The target was a bacterial dTDP-glucose 4,6-dehydratase.

Target sequence: MKYTEIEKREISKYIAIYHEFDSYLKDKTILITGAKGLVGTGLIKWLLLQNELNGSNIHIIGSTRTPNEIPEYIERTDNIKYCKYGCEQEINVDIDYIVHAASPTGNKYHMAHPVETFRTNVDGMEKLLELSERNKNCSMIYLSSEEVYGLPTDASPAMAEDMVGAIDSLNLRSCYPLGKKASEFLCYAAAMEYGTDVKIIRPTVIQGLFQRYEEPRVVNELLRCIIEDKDLVMKSDGLTKKCMIYSLDAIAAILTVLFKGEKGNAYNATNVETFITVKDLANYLFKTFNQNLKIVFAKEKHVQSDGFLPYRALLQDNSKLEKLGWKPRASLTHIYEVDIERFSVYSHRISE

Starting minibinder sequence: MKLTEEEFLDILDDLVDSAEDYVGPEYAEILQNGNFNGEELYSVLLSDEENKETLKKLVKLYEEGKMAEAIDVLHDAVIKYQKEKNS

Here is the predicted structure of the unmutated complex.
Amino acid sequence: MKYTEIEKREISKYIAIYHEFDSYLKDKTILITGAKGLVGTGLIKWLLLQNELNGSNIHIIGSTRTPNEIPEYIERTDNIKYCKYGCEQEINVDIDYIVHAASPTGNKYHMAHPVETFRTNVDGMEKLLELSERNKNCSMIYLSSEEVYGLPTDASPAMAEDMVGAIDSLNLRSCYPLGKKASEFLCYAAAMEYGTDVKIIRPTVIQGLFQRYEEPRVVNELLRCIIEDKDLVMKSDGLTKKCMIYSLDAIAAILTVLFKGEKGNAYNATNVETFITVKDLANYLFKTFNQNLKIVFAKEKHVQSDGFLPYRALLQDNSKLEKLGWKPRASLTHIYEVDIERFSVYSHRISE
Amino acid sequence: MKLTEEEFLDILDDLVDSAEDYVGPEYAEILQNGNFNGEELYSVLLSDEENKETLKKLVKLYEEGKMAEAIDVLHDAVIKYQKEKNS
Repeated sequence: MKYTEIEKREISKYIAIYHEFDSYLKDKTILITGAKGLVGTGLIKWLLLQNELNGSNIHIIGSTRTPNEIPEYIERTDNIKYCKYGCEQEINVDIDYIVHAASPTGNKYHMAHPVETFRTNVDGMEKLLELSERNKNCSMIYLSSEEVYGLPTDASPAMAEDMVGAIDSLNLRSCYPLGKKASEFLCYAAAMEYGTDVKIIRPTVIQGLFQRYEEPRVVNELLRCIIEDKDLVMKSDGLTKKCMIYSLDAIAAILTVLFKGEKGNAYNATNVETFITVKDLANYLFKTFNQNLKIVFAKEKHVQSDGFLPYRALLQDNSKLEKLGWKPRASLTHIYEVDIERFSVYSHRISE
Repeated sequence: MKLTEEEFLDILDDLVDSAEDYVGPEYAEILQNGNFNGEELYSVLLSDEENKETLKKLVKLYEEGKMAEAIDVLHDAVIKYQKEKNS
């Protein structure tokens, strides 16, 4: 099993903090869909390291679209097997946990293939709920998204799990949040009708370990600016607000809800201390990590009309999850310290 | 240019997802709330030499990490596409 030194350090720290998870996981089989994504990768590395450190004898089944392409960090002695996503009903061993982290993602989900995107979300959920119900005492968690809250603004309260956001069904970009909402309904209906032990988690943007260097969002662009010694260039006023959660805090939240959540319930996972404008985030990070950098507002920047289109400001209330014993532990500073450390090779290669 | 449709759709997704932060929500609205098909846009961008030059510029800006400028090029291309589709 190949961990970077920083991965081993950070995961070991969280395993120790959440040592109570060991009794839930010992000798258990866990199915993870989306096994090669950010969450899937992080969860697998957590569980495999927990086997090394604590002798937990956890058995992992990772489902993926590419089951024959084994990740480089997986060794032959590791307690993991891969199967094709969509064929999990062919699994012939008992399954104690299902983490449904697969999602139609990236390049296709709203502008070219909205019908396929929506259908894949719903069909995948139906198959996994059936699998969970077939396995005696199986517990399941579904990774939804904060996007189910629609487009709250700076006049909106922090979104609690029982609040309903407006989503425009006559907009092709809605295929993603509508697919998530439809899957949430299936989880709720299965819990109520069949007693299925399934819970829902609604994370905010996940940043930190396991994120790609090339990830295009502005919060990751700020990381690249720091590493590559480049100013941030904007054609906006920088007043959109972002919120994030450290990857290991999100994985700990997933496990907390999986083990302790109430069936049919949804849980927000965020770090409210990270709620900040892009402008203020950039200024903070540059002051902290590279004081030679600044925000450059282009001369041809786009100016907002007075009051026509309010700024999106999605802040989640995470008190429901905190009542289960979870809290966000990593600050903005820690998240970017970890990312700067693990990507230092990019700075070296680029400068050569 | 040897850009595949799938590669274009990846670029399109990245630019649209990030647009609000780089160019502001009002300017980004047509990209994020506009009702356009990415496969049709790709076909339009390959339909003549002017559009092919627009596509080359978009890809170059994206590959150079000039996200705000790439989003501007995309915005103008989407407006042109929708104007022609409605006429």

Every structure and every effect on binding described here was computed, not measured in an experiment.

## Mutant 1

V16K with N37F reduced predicted binding. In the binder's first helix, Val16 had rested against target Arg173, whereas Lys16 only grazed target Met111. The loop residue Phe37 gained packing against target Pro114 and Leu172, but binder Asp21 lost its hydrogen bond to target Thr240. The starting design remained the current lead.

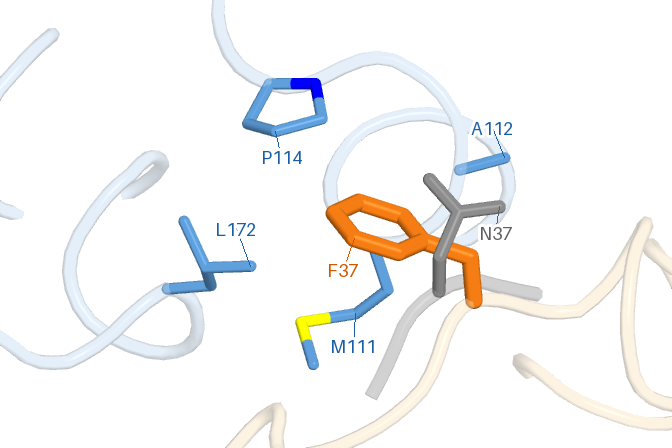
N37F near target Met111, Ala112, Pro114 and Leu172, with the old side chain gray, the new one orange and target residues blue. Each close-up shows one of several predicted models, with close polar atoms joined by dashes; the text follows the consensus of the predictions, so the two can differ.

## Mutant 2

The first-helix pair D13Q and V16Q ranked worse. The glutamines formed hydrogen bonds to target His110 and Tyr109, replacing contacts with target Asn107 and Arg173. Further along, binder Asp21 lost hydrogen bonds to target Ser236 and Thr240, which may have outweighed the gains.

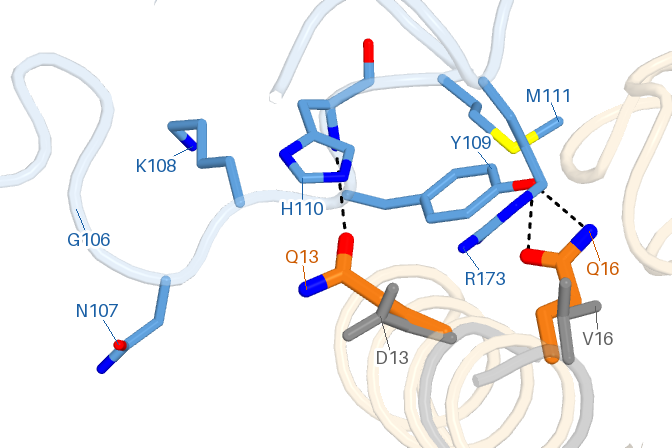
D13Q and V16Q with target residues Gly106 to Met111 and Arg173.

## Mutant 3

Predicted binding fell with D21H and N37V. His21, in the first helix, preserved the aspartate's packing and hydrogen bonds but not its salt bridge to target Lys242, while Val37 lay against target Ala112. The missing negative charge was a plausible cause, though the edits were not separated.

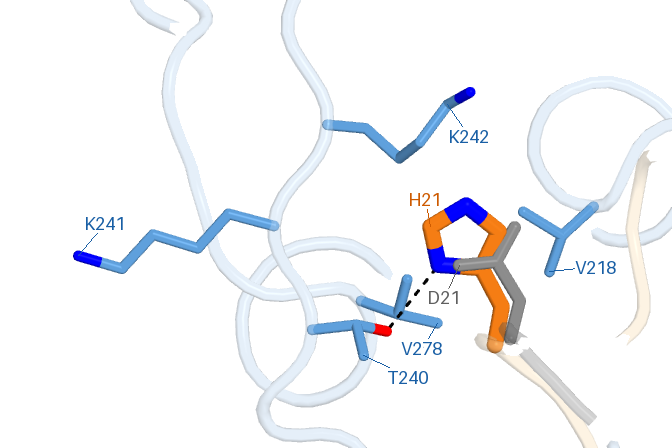
D21H among target Val218, Thr240, Lys242 and Val278.

## Mutant 4

D13E and N35D left predicted binding essentially unchanged. The longer Glu13 reached target His110 as well as Asn107, while loop position 35 gave up a faint contact with target Leu172. The edits were not kept.

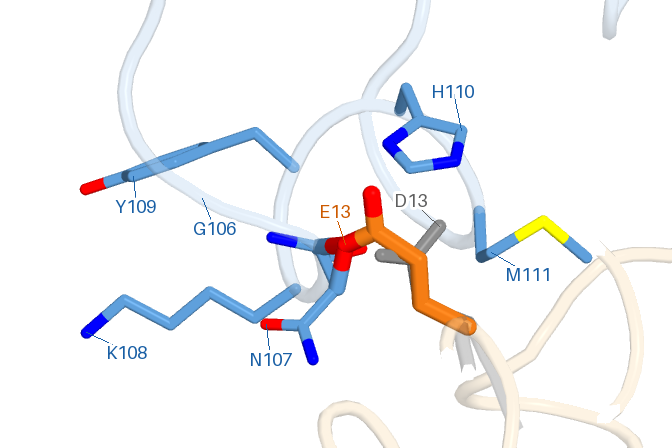
D13E beside target residues Gly106 to Met111.

## Mutant 5

G65D with H75Y improved predicted binding, and this mutant became the current lead. Gly65, in a binder loop, had made no lasting contact. Asp65 formed salt bridges with target Arg224 and Lys230, which probably outweighed its closeness to the like-charged target Glu221. Position 75, in the fifth helix, stayed off the interface with either side chain.

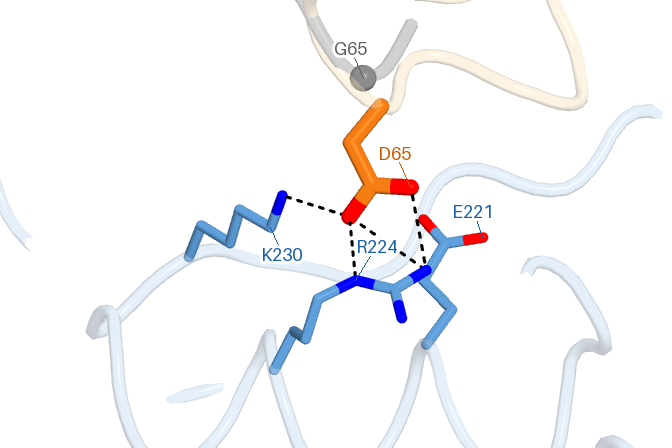
G65D with target Glu221, Arg224 and Lys230.

## Mutant 6

Combining F36E and D65S gave a worse ranking. Ser65 still touched target Arg224 and Lys230, but a neutral side chain could not sustain the salt bridges. At loop position 36, glutamate traded phenylalanine's hydrophobic contact with target Met111 for one with Leu172. Either loss could have mattered.

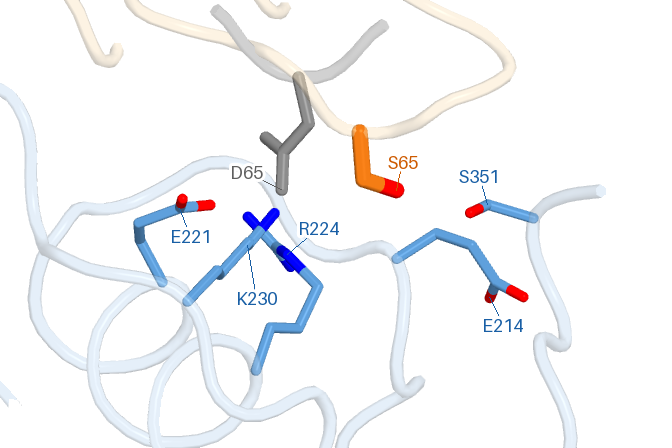
D65S near target Glu221, Arg224 and Lys230.

## Mutant 7

L46K and D65G reduced predicted binding. Restoring glycine removed both salt bridges, while position 46, in the third helix, had no regular target contact before or after. Tyr75 was still present, which pointed toward Asp65 as the source of the earlier gain, although Lys46 could have done indirect harm.

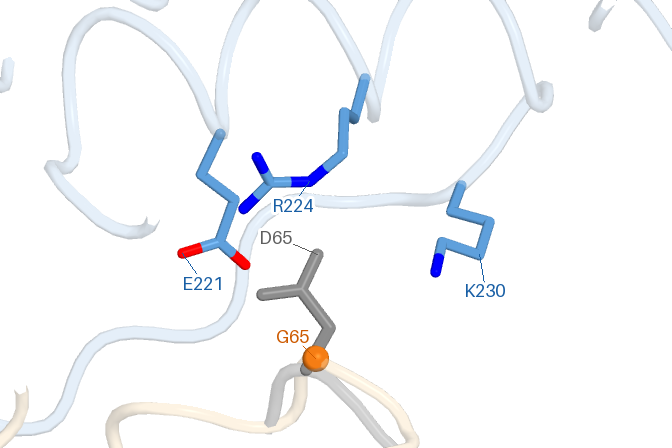
D65G with target Glu221, Arg224 and Lys230.

## Mutant 8

The mutant carrying D21E and E29W ranked far worse. Glu21 retained the salt bridge to target Lys242 but lost contact with Val278, suggesting that length mattered as well as charge. In the second helix, Trp29 still lay against target Leu309 but gave up glutamate's salt bridge to Arg312.

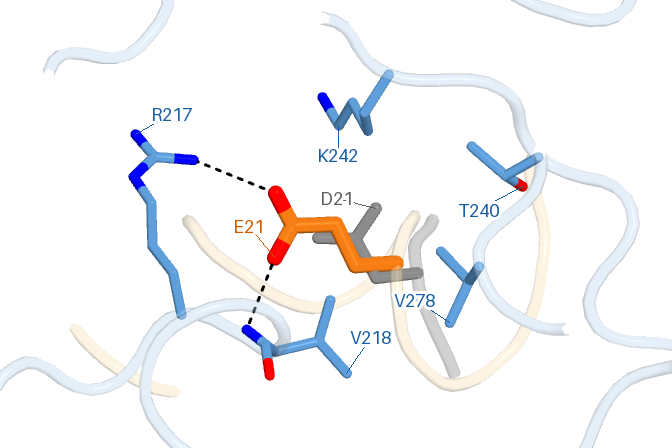
D21E among target Arg217, Val218, Thr240, Lys242 and Val278.

## Mutant 9

With D17K and E26D, predicted binding dropped sharply, and the binder could not be placed reliably. Asp17, in the first helix, had sat at the edge of target Arg173 and Arg217, where a lysine might be repelled. Glu26, in the second, had hydrogen-bonded to the backbone of target Phe308 and Leu309, perhaps beyond an aspartate's reach.

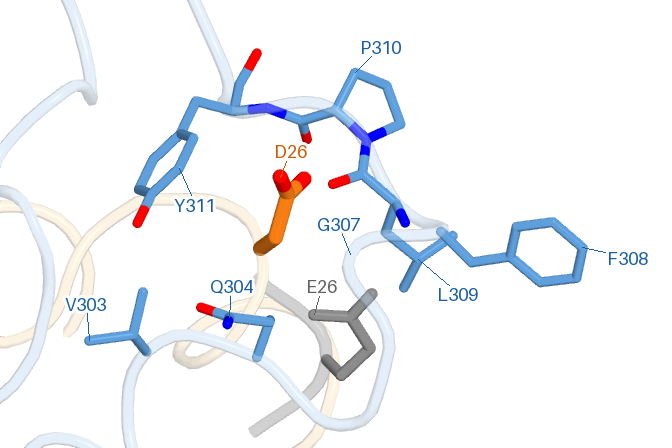
E26D laid onto the earlier design's pose, near target Phe308 and Leu309.

## Mutant 10

D21S plus N35P ranked far worse and yielded no dependable model of the complex. Serine lacked the charge to pair with target Lys242. Proline could not reproduce the hydrogen bonds from binder Asn35 to the backbone of target Leu170 and Leu172, and it may also have constrained the loop.

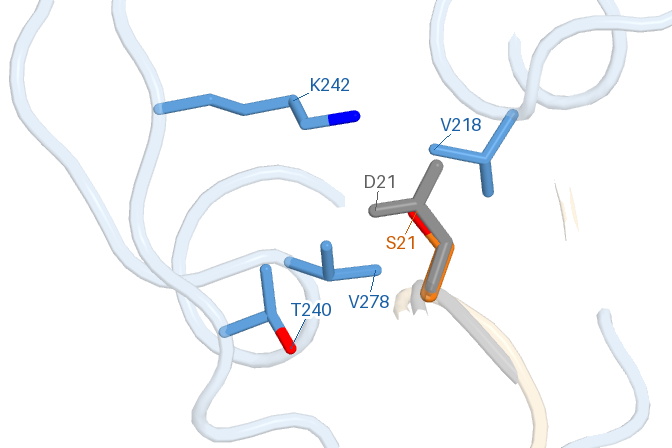
D21S laid onto the earlier design's pose, near target Val218, Thr240, Lys242 and Val278.

## Mutant 11

D21L alone greatly reduced predicted binding, leaving the binder's placement uncertain. Leucine might have seemed suited to target Val218 and Val278, but it offered no partner for Lys242. This single edit isolated the importance of binder Asp21. Together with the histidine, glutamate and serine mutants, it suggested a site that needed a short, acidic side chain.

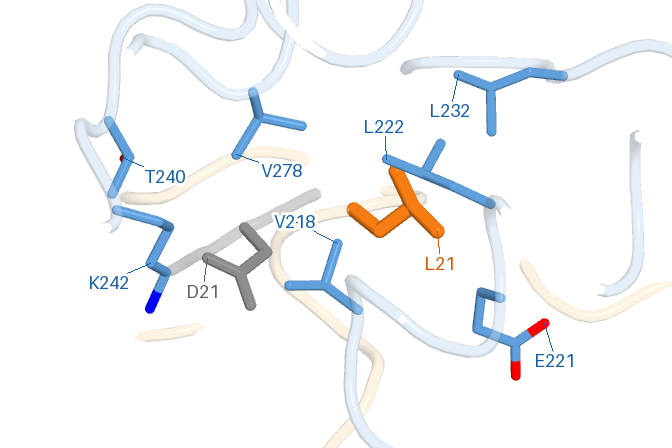
D21L among target Val218, Thr240, Lys242 and Val278.

## Mutant 12

Y22D and G38P lowered the ranking. At the end of the first helix, Tyr22 had nestled against target Val218 and Glu221 and hydrogen-bonded to the latter. Asp22 kept the backbone bonds to target Lys235 and Ser236, but lost the ring's contacts and put a negative charge beside Glu221, a likely penalty. Pro38, in the third helix, gained packing against target Met111 and Ala112.

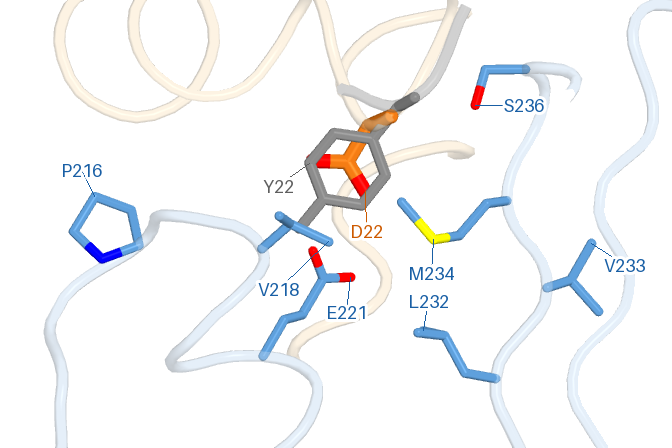
Y22D near target Val218, Glu221 and Ser236.

## Mutant 13

Predicted binding was about the same with D13L, which was not carried forward. Leucine kept contact with target Asn107 and His110 and added Lys108, but lost aspartate's hydrogen bond to the Met111 backbone. The extra packing may have balanced the lost bond.

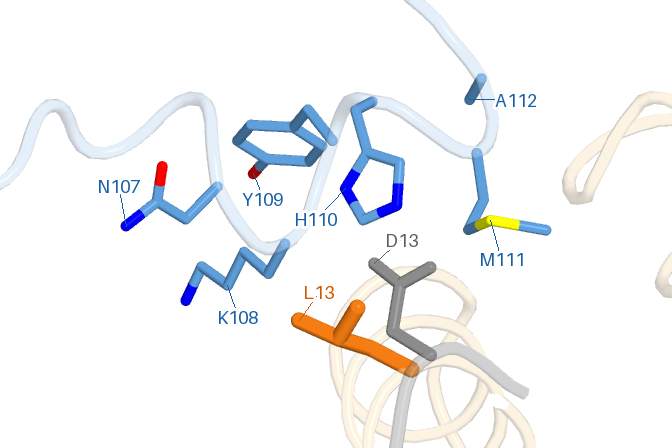
D13L beside target residues Asn107 to Ala112.

## Mutant 14

A68W made no real difference to the ranking and was dropped. In the fifth helix, tryptophan extended alanine's contact with target Val233 to Met234, Lys235 and Ala298. Binder Asp72 no longer lay against target Lys235, however, and binder Gln32 and Asn35 lost hydrogen bonds, possibly cancelling the benefit.

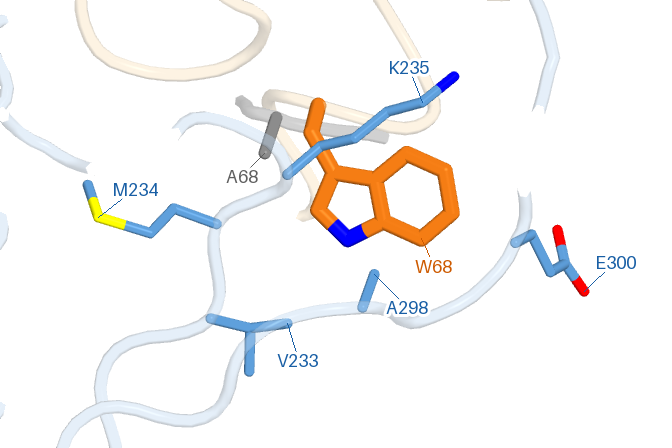
A68W with target Val233, Met234, Lys235, Ala298 and Glu300.

## Mutant 15

Y27K ranked better and became the current lead. In the second helix, Tyr27 had hydrogen-bonded to target His302 and the Lys301 backbone, whereas Lys27 made no persistent contact. Binder Asp21 regained its hydrogen bond to target Thr240, but the contacts did not clearly explain the improvement.

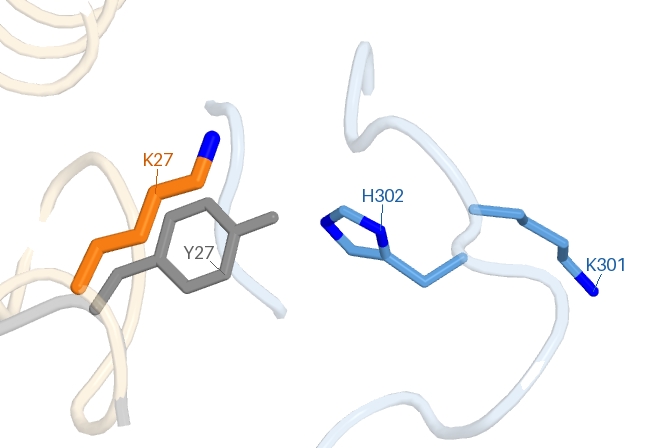
Y27K near target Lys301 and His302.

## Mutant 16

V23I together with E69R reduced predicted binding. Loop position 23 and fifth-helix position 69 only brushed target Lys235, both before and after. A positive arginine near that lysine may have been unfavorable, and binder Glu26 lost its hydrogen bond to target Phe308, but the cause remained unclear.

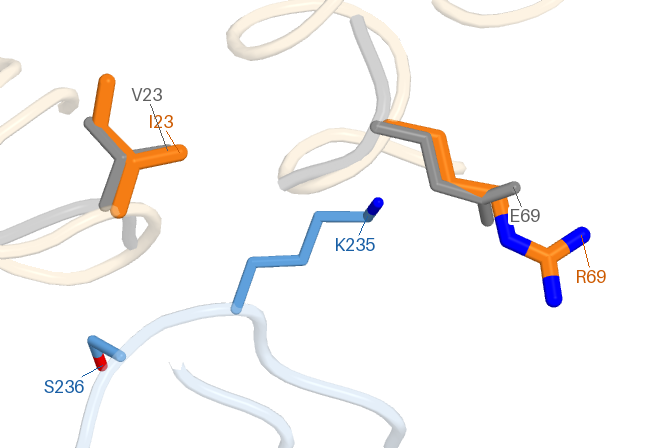
V23I and E69R near target Lys235 and Ser236.

## Mutant 17

D14A and G24Y improved predicted binding, and both were kept. Ala14, in the first helix, maintained contact with target Pro216 without holding a charge against its nonpolar ring. In the following loop, Gly24 had only skimmed the target, whereas Tyr24 settled against target Ser236, Lys299 and His302. Filling that space was a plausible benefit, but neither edit was tested alone.

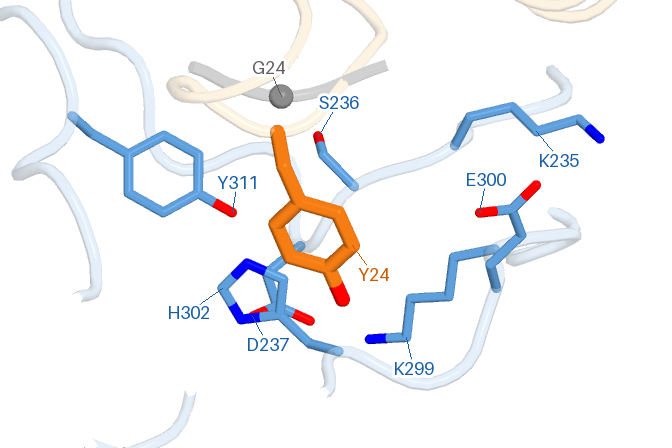
G24Y near target Ser236, Lys299, Glu300 and His302.

## What the predictions favor

Mutant 17 was the best design overall and ranked far better than the start, carrying D14A, G24Y, Y27K, G65D and H75Y.

Final sequence: MKLTEEEFLDILDALVDSAEDYVYPEKAEILQNGNFNGEELYSVLLSDEENKETLKKLVKLYEEDKMAEAIDVLYDAVIKYQKEKNS

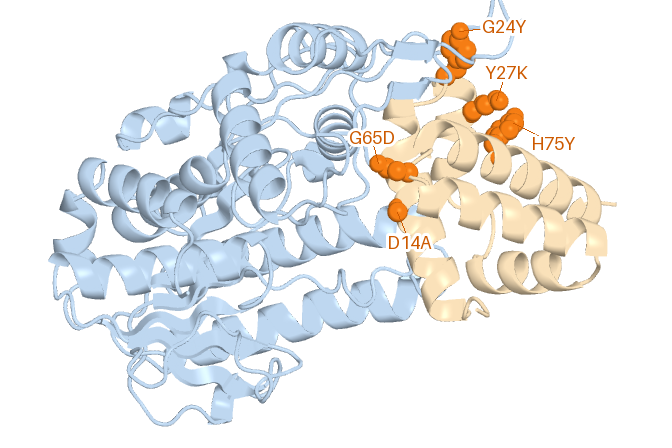
The final complex, with the target pale blue, the binder pale orange and side chains that differ from the start as orange spheres.

The predictions favored acidic binder residues facing the target's basic ones. The clearest case was a short aspartate at position 21, against target Lys242. Binder Asp65 paired with target Arg224 and Lys230, binder Asp17 with target Arg173, and binder Glu20 and Glu29 with target Arg312. Binder Glu26 reached the target backbone at Leu309.

Aromatic side chains appeared to suit binder position 22, beside target Val218 and Glu221, position 24, beside target His302, and position 36, beside target Met111. Lysine was preferred to tyrosine at binder position 27, and in the final model it formed a salt bridge with target Glu300. Binder position 13 tolerated glutamate or leucine, and extra bulk at 68 brought no predicted gain.

Above all, the predictions argued against replacing binder Asp21. With less certainty, since the edits came in pairs, they also disfavored removing the negative charge at binder positions 17, 29 or 65, shortening binder Glu26, putting long polar residues in place of binder Val16, and introducing an acid at binder position 22.